User: The target is the biopolymer transport protein ExbD/TolR from Nannocystis.

Target sequence: MLAGMPRPRALLLGLWLPLLACDSKAVEAQTAHIQALEGRLQRVEAEAAALTARVKLLEDERLRQPPPQPPAGAAANIVVEVTADGLRVGDETVDLDRFQALLRERLVARPDLSLHVKADTSVEYARVIEVMDRAKAAGVAKIAMVADPALKR

Starting binder: REFEVDGYKFKVKEKKEEQLDEDGKLFLYDLELSYENDDGEFIEVDNRFVAYEDEDGYILFYFNYDSIRKMKLKKKVNPPYLFYEIFKKVLQ

Co-folded model of the target and the binder:
Amino acid sequence: MLAGMPRPRALLLGLWLPLLACDSKAVEAQTAHIQALEGRLQRVEAEAAALTARVKLLEDERLRQPPPQPPAGAAANIVVEVTADGLRVGDETVDLDRFQALLRERLVARPDLSLHVKADTSVEYARVIEVMDRAKAAGVAKIAMVADPALKR
Amino acid sequence: REFEVDGYKFKVKEKKEEQLDEDGKLFLYDLELSYENDDGEFIEVDNRFVAYEDEDGYILFYFNYDSIRKMKLKKKVNPPYLFYEIFKKVLQ
Repeated sequence: MLAGMPRPRALLLGLWLPLLACDSKAVEAQTAHIQALEGRLQRVEAEAAALTARVKLLEDERLRQPPPQPPAGAAANIVVEVTADGLRVGDETVDLDRFQALLRERLVARPDLSLHVKADTSVEYARVIEVMDRAKAAGVAKIAMVADPALKR
Repeated sequence: REFEVDGYKFKVKEKKEEQLDEDGKLFLYDLELSYENDDGEFIEVDNRFVAYEDEDGYILFYFNYDSIRKMKLKKKVNPPYLFYEIFKKVLQ
């Protein structure tokens, strides 16, 4: 890259780029190569951005709880009351196996049903998780925890 | 911000709130929530949920199930009221 441009020095530029006997030709070739690399980089960056957007969309879909959407008609949801002794659905006391089977039956008619979980103040956290595990295993997509502001605990 | 519910410490670093309805009864929350485990370490819980006030005044919390399942709380706590108390603290 020196001003002299003797024939051998003109060939050295491929090196860092610029001082040869055919120095304008070598610079053009190097410039074209750089431009090709820039094009490849732009494509990779565009692909990375598209993948990032795709991952975010999938993450939002996995993490997103849909807004409450009452099913058409009466009895849009199922309420389970969790106690230390068992589960109550409506007037029926059930164990976990019956609870799961009951949910599967209801999901046939209403695939979009919501399960509303109420728990006694004495119920352990793990107990509620177990109920939610069974509901997910039955195929329930919408689970809500219900708080009554009038119950202070 | 830090607070305590039922003997457990929580942190909320960021809160995003979006009203989804015209009547102000349906909100989407996106929280950077963490809780202190038994070893004194704060564990991050990715907690994105919908809160809905129904016509009877009950508050319904729709959570991502996997996020709630990851929380390991040993003390007897009432989960619906635990999350209601967290919700009240977040709104302050």

Expert: All structures and binding effects here come from computation, not measurement.

User: The first design is L26Y. Binder Leu26 rests on target Pro68. Is that a gain, a loss or neutral for binding?

Expert: Neutral, as predicted. Tyr26 keeps no steady target contact, so the leucine's contact seems dispensable. The starting binder remains the parent sequence, the best so far and the basis for each comparison.

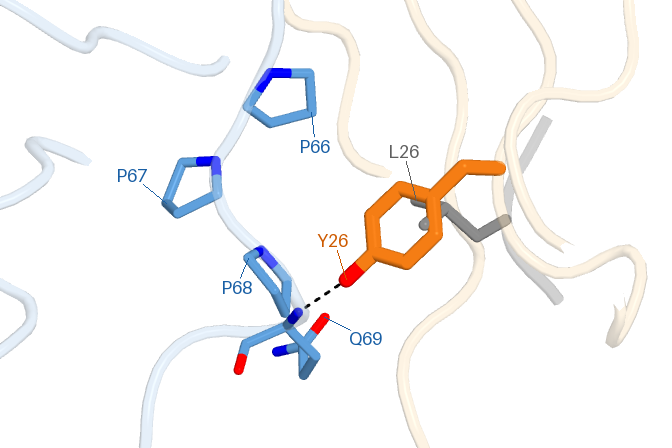
L26Y near target Pro66 to Gln69, with the old side chain gray, the new one orange and target residues blue. Each close-up shows one of several predicted models, with close polar atoms joined by dashes; the text counts only contacts that most of the models share.

User: Binder Tyr52 has no steady contact, while Tyr65 lies against target Met132, Asp133 and Lys136 and hydrogen-bonds to Asp133. Does Y52W + Y65D hurt or help?

Expert: It hurts predicted binding. No reliable bound arrangement emerges, and the pair cannot tell us which mutation is responsible.

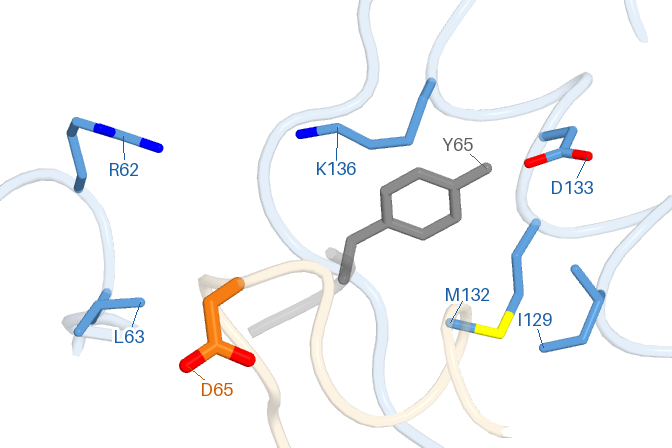
Y65D overlaid on the parent's pose, with target Met132, Asp133 and Lys136.

User: Binder Ile59 pairs its backbone with target Ala147 and touches Pro149. How does I59D look?

Expert: Poor; predicted binding deteriorates, and the binder's placement becomes uncertain. A charge probably suits this nonpolar spot badly, and aspartate is also a weak strand former.

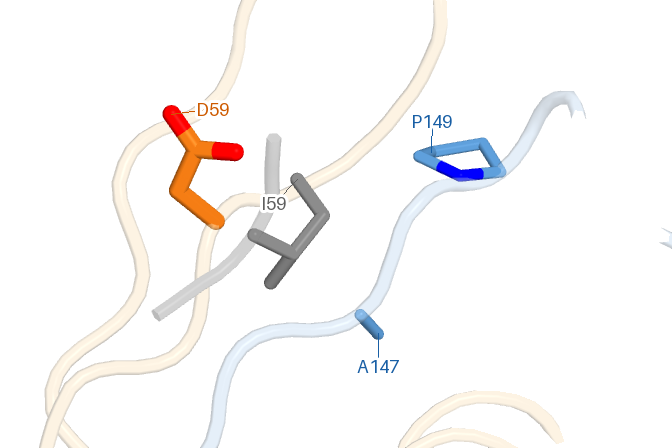
I59D overlaid on the parent's pose, with target Ala147 and Pro149.

User: Binder Val77 only grazes target Val123, Glu124 and Tyr125. Does V77T make the association less stable?

Expert: No, computed stability is about the same. Threonine has a similar shape and brushes the same residues.

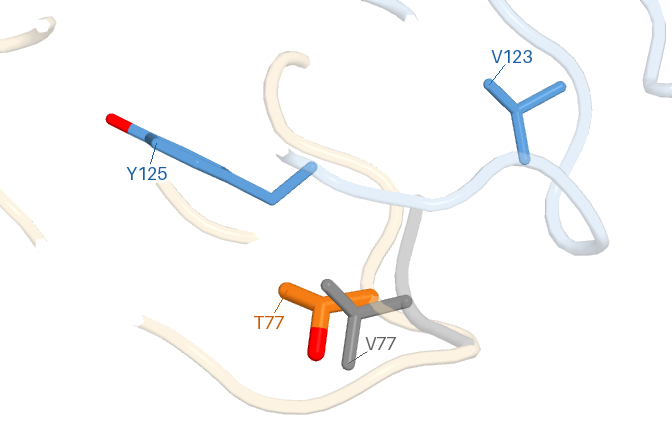
V77T beside target Val123 and Tyr125.

User: Binder Tyr84 sits against target Ala147 and Pro149. Is Y84W a gain, a loss or neutral?

Expert: Neutral in the prediction. Tryptophan keeps those contacts and reaches target Lys152, but the extra ring surface brings no evident benefit.

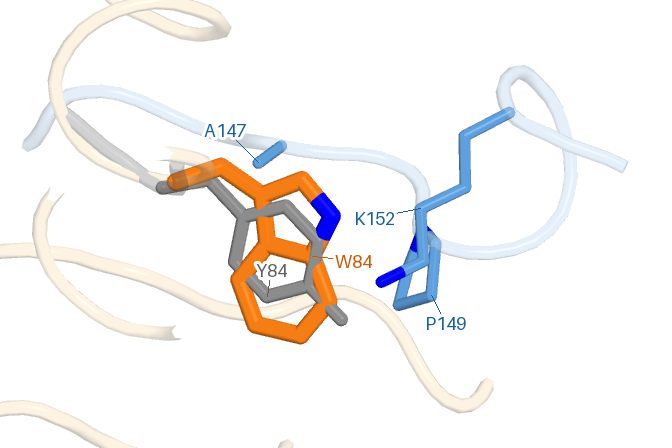
Y84W with target Ala147, Pro149 and Lys152.

User: Does Y52S, at that binder tyrosine with no steady contact, hurt or help?

Expert: Neither, by prediction. Ser52 also stays off the target. Binder Asp46 picks up target Leu63 and binder Leu60 picks up Val146, to no net effect.

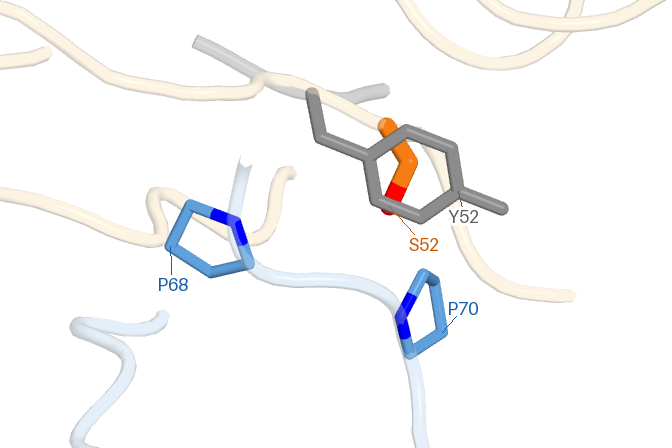
Y52S near target Pro68 and Pro70.

User: How does Y52S + L73N look? Binder Tyr52 has no steady partner, and Leu73 leans on target Tyr125.

Expert: Poor; modelled binding deteriorates, with no dependable pose. Since Y52S alone is tolerated, suspicion falls on L73N, which would put a polar amide against an aromatic ring.

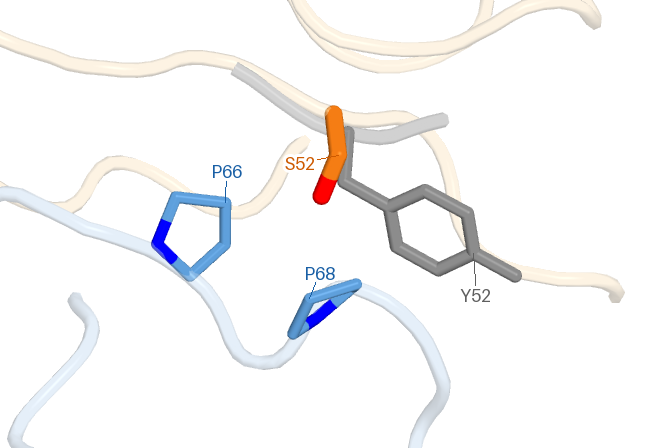
Y52S near target Pro66 and Pro68.

User: Does L73A, changing that same neighbour of target Tyr125, make the association less stable?

Expert: No, predicted stability is about the same. Ala73 still touches Tyr125, although binder Arg69 stops packing against target Asp133. Staying nonpolar may matter more here than staying large.

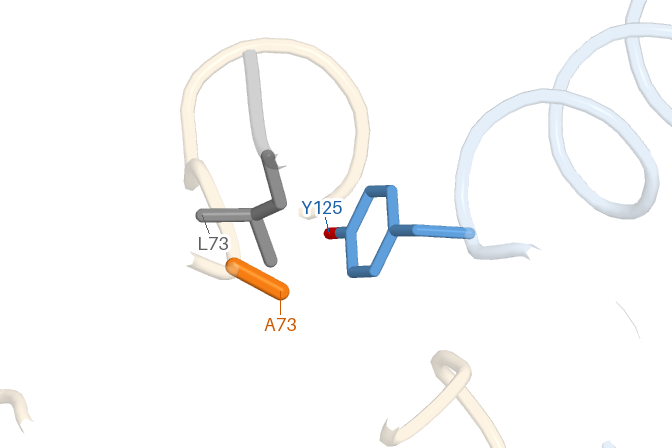
L73A beside target Tyr125.

User: Binder Leu20 is in a loop with no steady target contact. Gain, loss or neutral for L20M?

Expert: Computed as neutral. Methionine finds no lasting partner either. New contacts of binder Leu60 with target Val146 and binder Tyr62 with target Pro71 make little difference.

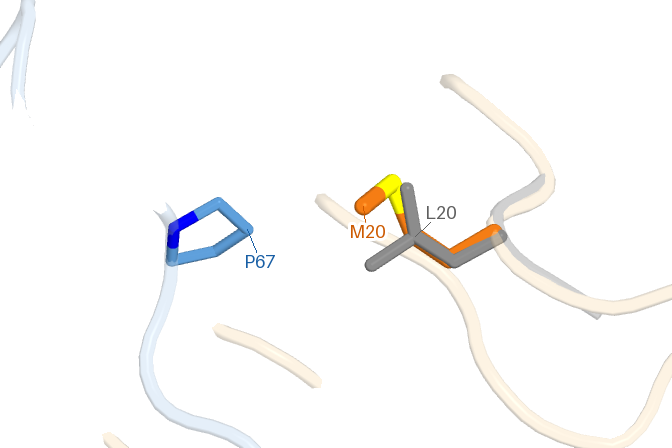
L20M near target Pro67, with the old binder overlaid on the new pose.

User: Binder Leu26 touches target Pro68, and Phe63 touches Met145. Does L26D + F63R hurt or help?

Expert: Neither, the prediction says. Asp26 meets target Pro67. Arg63 leaves Met145 and hydrogen-bonds to the backbone of target Leu63, Gln65 and Pro66. Binder Glu18 gains a salt bridge to target Arg64, while binder Tyr62 loses its hydrogen bond to His116. These changes may offset one another.

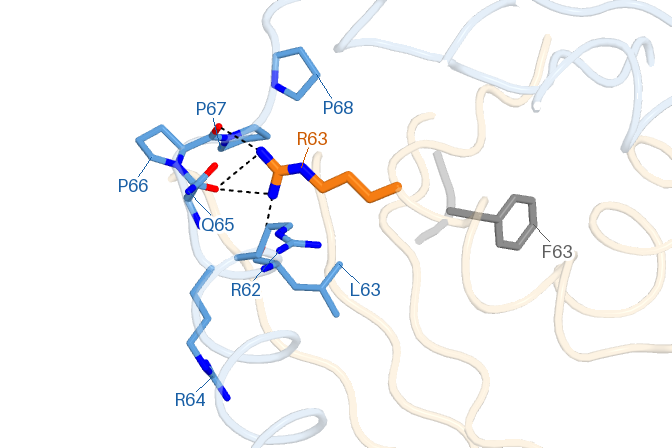
F63R alongside target Arg62 to Pro68.

User: How does V77L look, given the light contact of binder Val77 with target Val123, Glu124 and Tyr125?

Expert: Unremarkable, with predicted binding unchanged. Leucine merely skims Val123 and Tyr125. As with threonine, the side chain seems too peripheral to matter much.

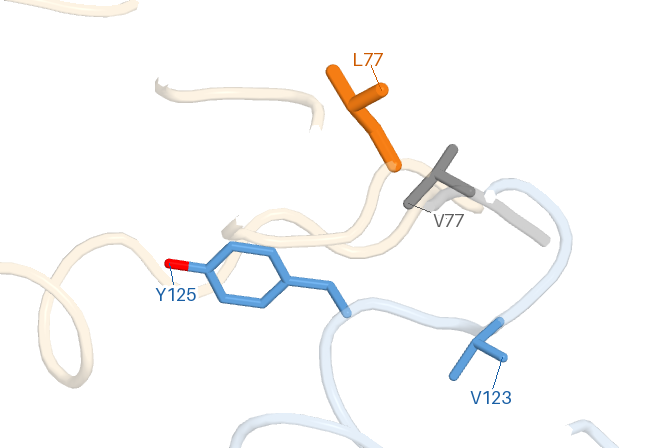
V77L beside target Val123 and Tyr125.

User: Binder Tyr62 contacts target Gln65 and Ala144 and hydrogen-bonds to His116. Binder Leu82 has no steady target contact. Does Y62Q + L82N make the association less stable?

Expert: Yes, it is predicted to be less stable, and no convincing complex forms. Losing the tyrosine ring could matter, but so could changing the helical leucine.

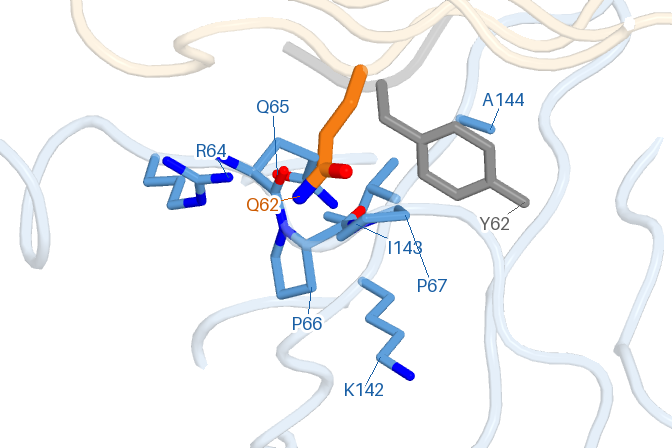
Y62Q overlaid on the parent's pose, with target Gln65, Ile143 and Ala144.

User: And L82N alone, at that helical position with no steady contact: gain, loss or neutral?

Expert: A predicted loss, again without a trustworthy pose. This mutation could account for the previous result, leaving Y62Q unresolved. Target contacts do not explain it. Leu82 may support the binder's own helix and core, which asparagine would do poorly.

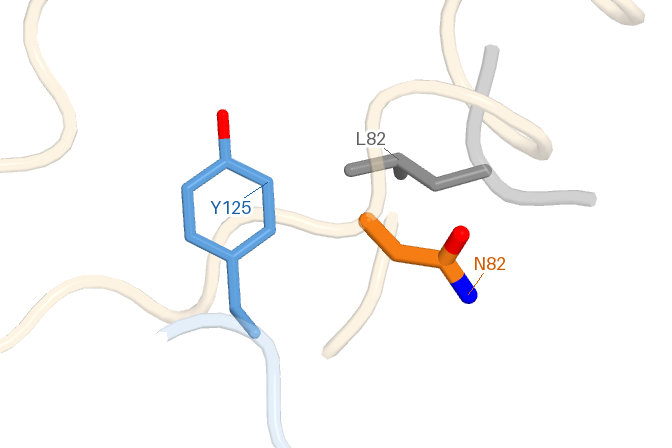
L82N overlaid on the parent's pose, near target Tyr125.

User: Binder Tyr58 lies on target Val146 and Asp148, and Leu73 on Tyr125. Does Y58K + L73F hurt or help?

Expert: It helps predicted binding greatly, and this design becomes the parent sequence. Both new residues keep the old partners. Binder Phe61 gains target Ala147, and binder Ile68 gains Ile129 and Met132, while binder Arg69 and Tyr81 lose some packing. Lysine may complement the negative Asp148, and phenylalanine offers Tyr125 a broad aromatic face. Neither mutation appears alone, so the credit belongs to the pair.

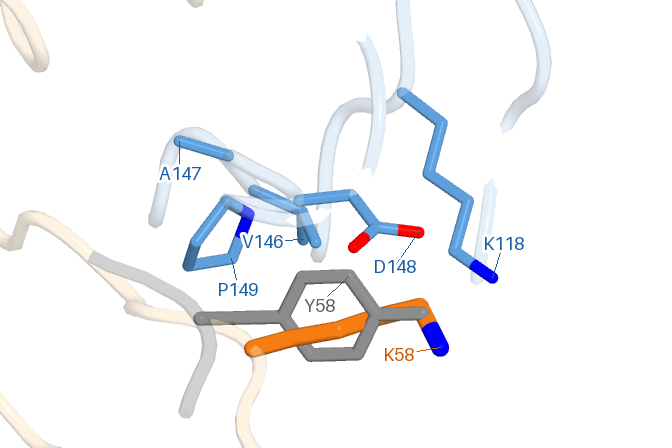
Y58K with target Lys118, Val146 and Asp148.

User: In this parent sequence, binder Arg48 hydrogen-bonds to the backbone of target Arg64 and lies along Arg64, Gln65 and Pro67. Binder Tyr62 contacts target Pro70, Ile143 and Ala144 and hydrogen-bonds to His116. How does R48N + Y62W look?

Expert: Poor; computed binding deteriorates. The binder shifts, Asn48 has no steady contact, and Trp62 keeps only Ala144. Binder Val50, Lys58 and Leu60 lose contacts too. Asparagine may be too short or tryptophan too bulky, but their effects cannot be separated.

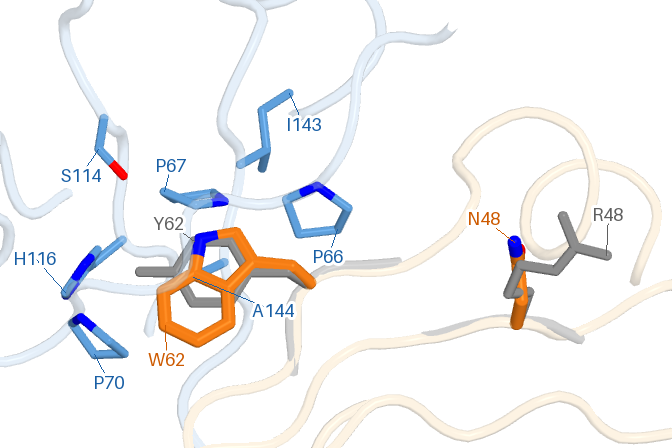
R48N + Y62W with target Pro67, Pro70, His116, Ile143 and Ala144, the old binder overlaid on the new pose.

User: Binder Pro79, at the start of a helix, nestles against target Glu124, Tyr125, Val128 and Met145. Does P79A make the association less stable?

Expert: No, it is predicted to become more stable, and P79A joins the parent sequence. Alanine keeps Tyr125, Val128 and Met145 but lets go of Glu124. A smaller, less constrained residue may settle better on this hydrophobic patch. The gain comes even though binder Tyr62 loses its hydrogen bond to His116 and binder Lys58 nears the like-charged target Lys118.

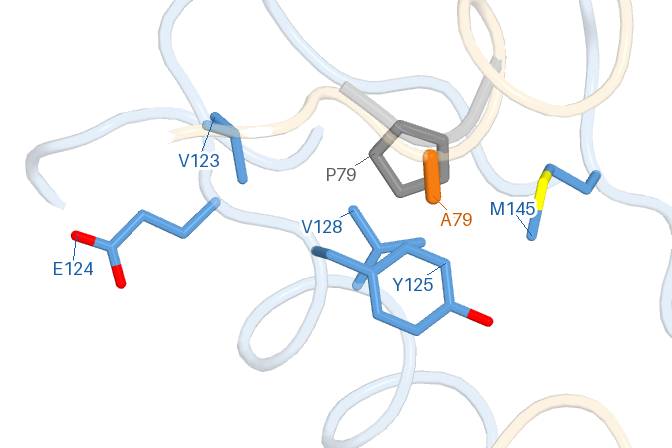
P79A with target Glu124, Tyr125, Val128 and Met145.

User: Binder Tyr65 now touches only target Lys136. Is Y65D a gain, a loss or neutral?

Expert: A predicted gain, so it enters the parent sequence. Asp65 has no steady contact, so direct interactions do not explain this. Its negative charge may suit the nearby target Lys136 and Arg62. The earlier loss with Y52W + Y65D could reflect the tryptophan, or a parent in which Tyr65 had more to do.

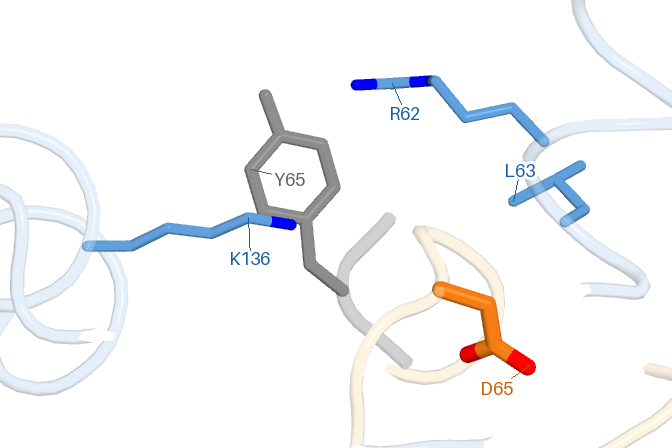
Y65D near target Arg62, Leu63 and Lys136.

User: Binder Asn64 hydrogen-bonds to the backbone of target Gln65 and Pro66 and touches Pro67 and Pro68. Does N64Y hurt or help?

Expert: Neither, as modelled, so the parent sequence stays. Tyrosine keeps only Pro68, and binder Leu20 and Arg48 lose some packing. In possible compensation, binder Phe63 reaches target Met132 and binder Asp66 forms a salt bridge with Lys136.

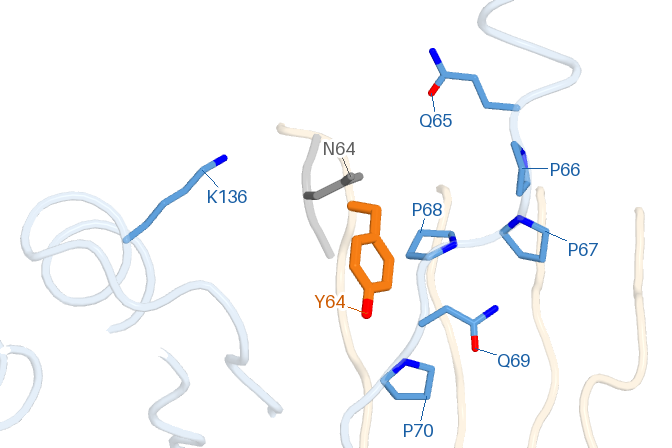
N64Y with target Gln65 to Pro70 and Lys136.

User: Which design is best overall?

Expert: The one carrying Y58K + Y65D + L73F + P79A. It is predicted to bind far better than the starting binder, with a confidently modelled interface.

Its sequence is: REFEVDGYKFKVKEKKEEQLDEDGKLFLYDLELSYENDDGEFIEVDNRFVAYEDEDGKILFYFNDDSIRKMKFKKKVNAPYLFYEIFKKVLQ

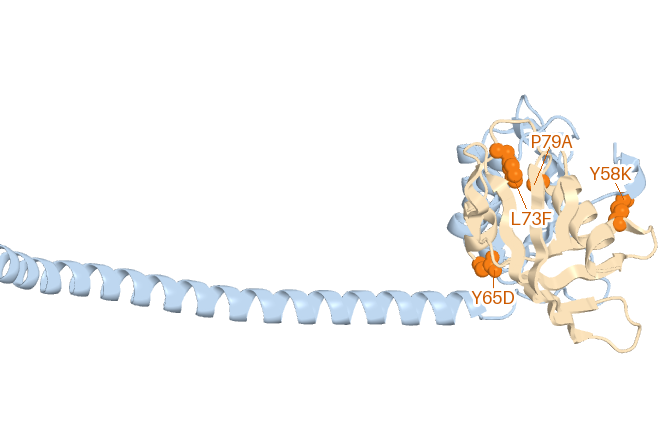
The whole final complex, with the target pale blue, the binder pale orange and side chains that differ from the start as orange spheres.

User: What does this target want from a binder?

Expert: The predictions favor a strand paired with the target's own, backed by hydrophobic packing. Binder Ile59 and Phe61 make backbone hydrogen bonds with target Ala147 and Met145. Leu60 and Tyr62 flank that pairing, covering target His116, Val146, Ile143 and Ala144.

They also favor nonpolar residues around target Tyr125, Val128 and Met145: a small alanine at binder position 79, supported by Pro80, Leu82 and Phe83. Phenylalanine at 73 lies on Tyr125, and its benefit is seen only together with lysine at 58, beside target Asp148. An aromatic at 84 covers Ala147 and Pro149, with no advantage from enlarging it.

At the edges, binder Asp66 and Arg69 form salt bridges with target Arg62 and Asp133, and aspartate is favored at 65 once the other mutations are present. Conservative changes at 20 and 77 matter little, as do tyrosines at 26 and 64.

The predictions argue against aspartate at 59, asparagine at 82 and probably at 73, and the combination R48N + Y62W. They favor keeping the hydrophobic residues in and behind the interface, even those that initially make no steady contact with the target.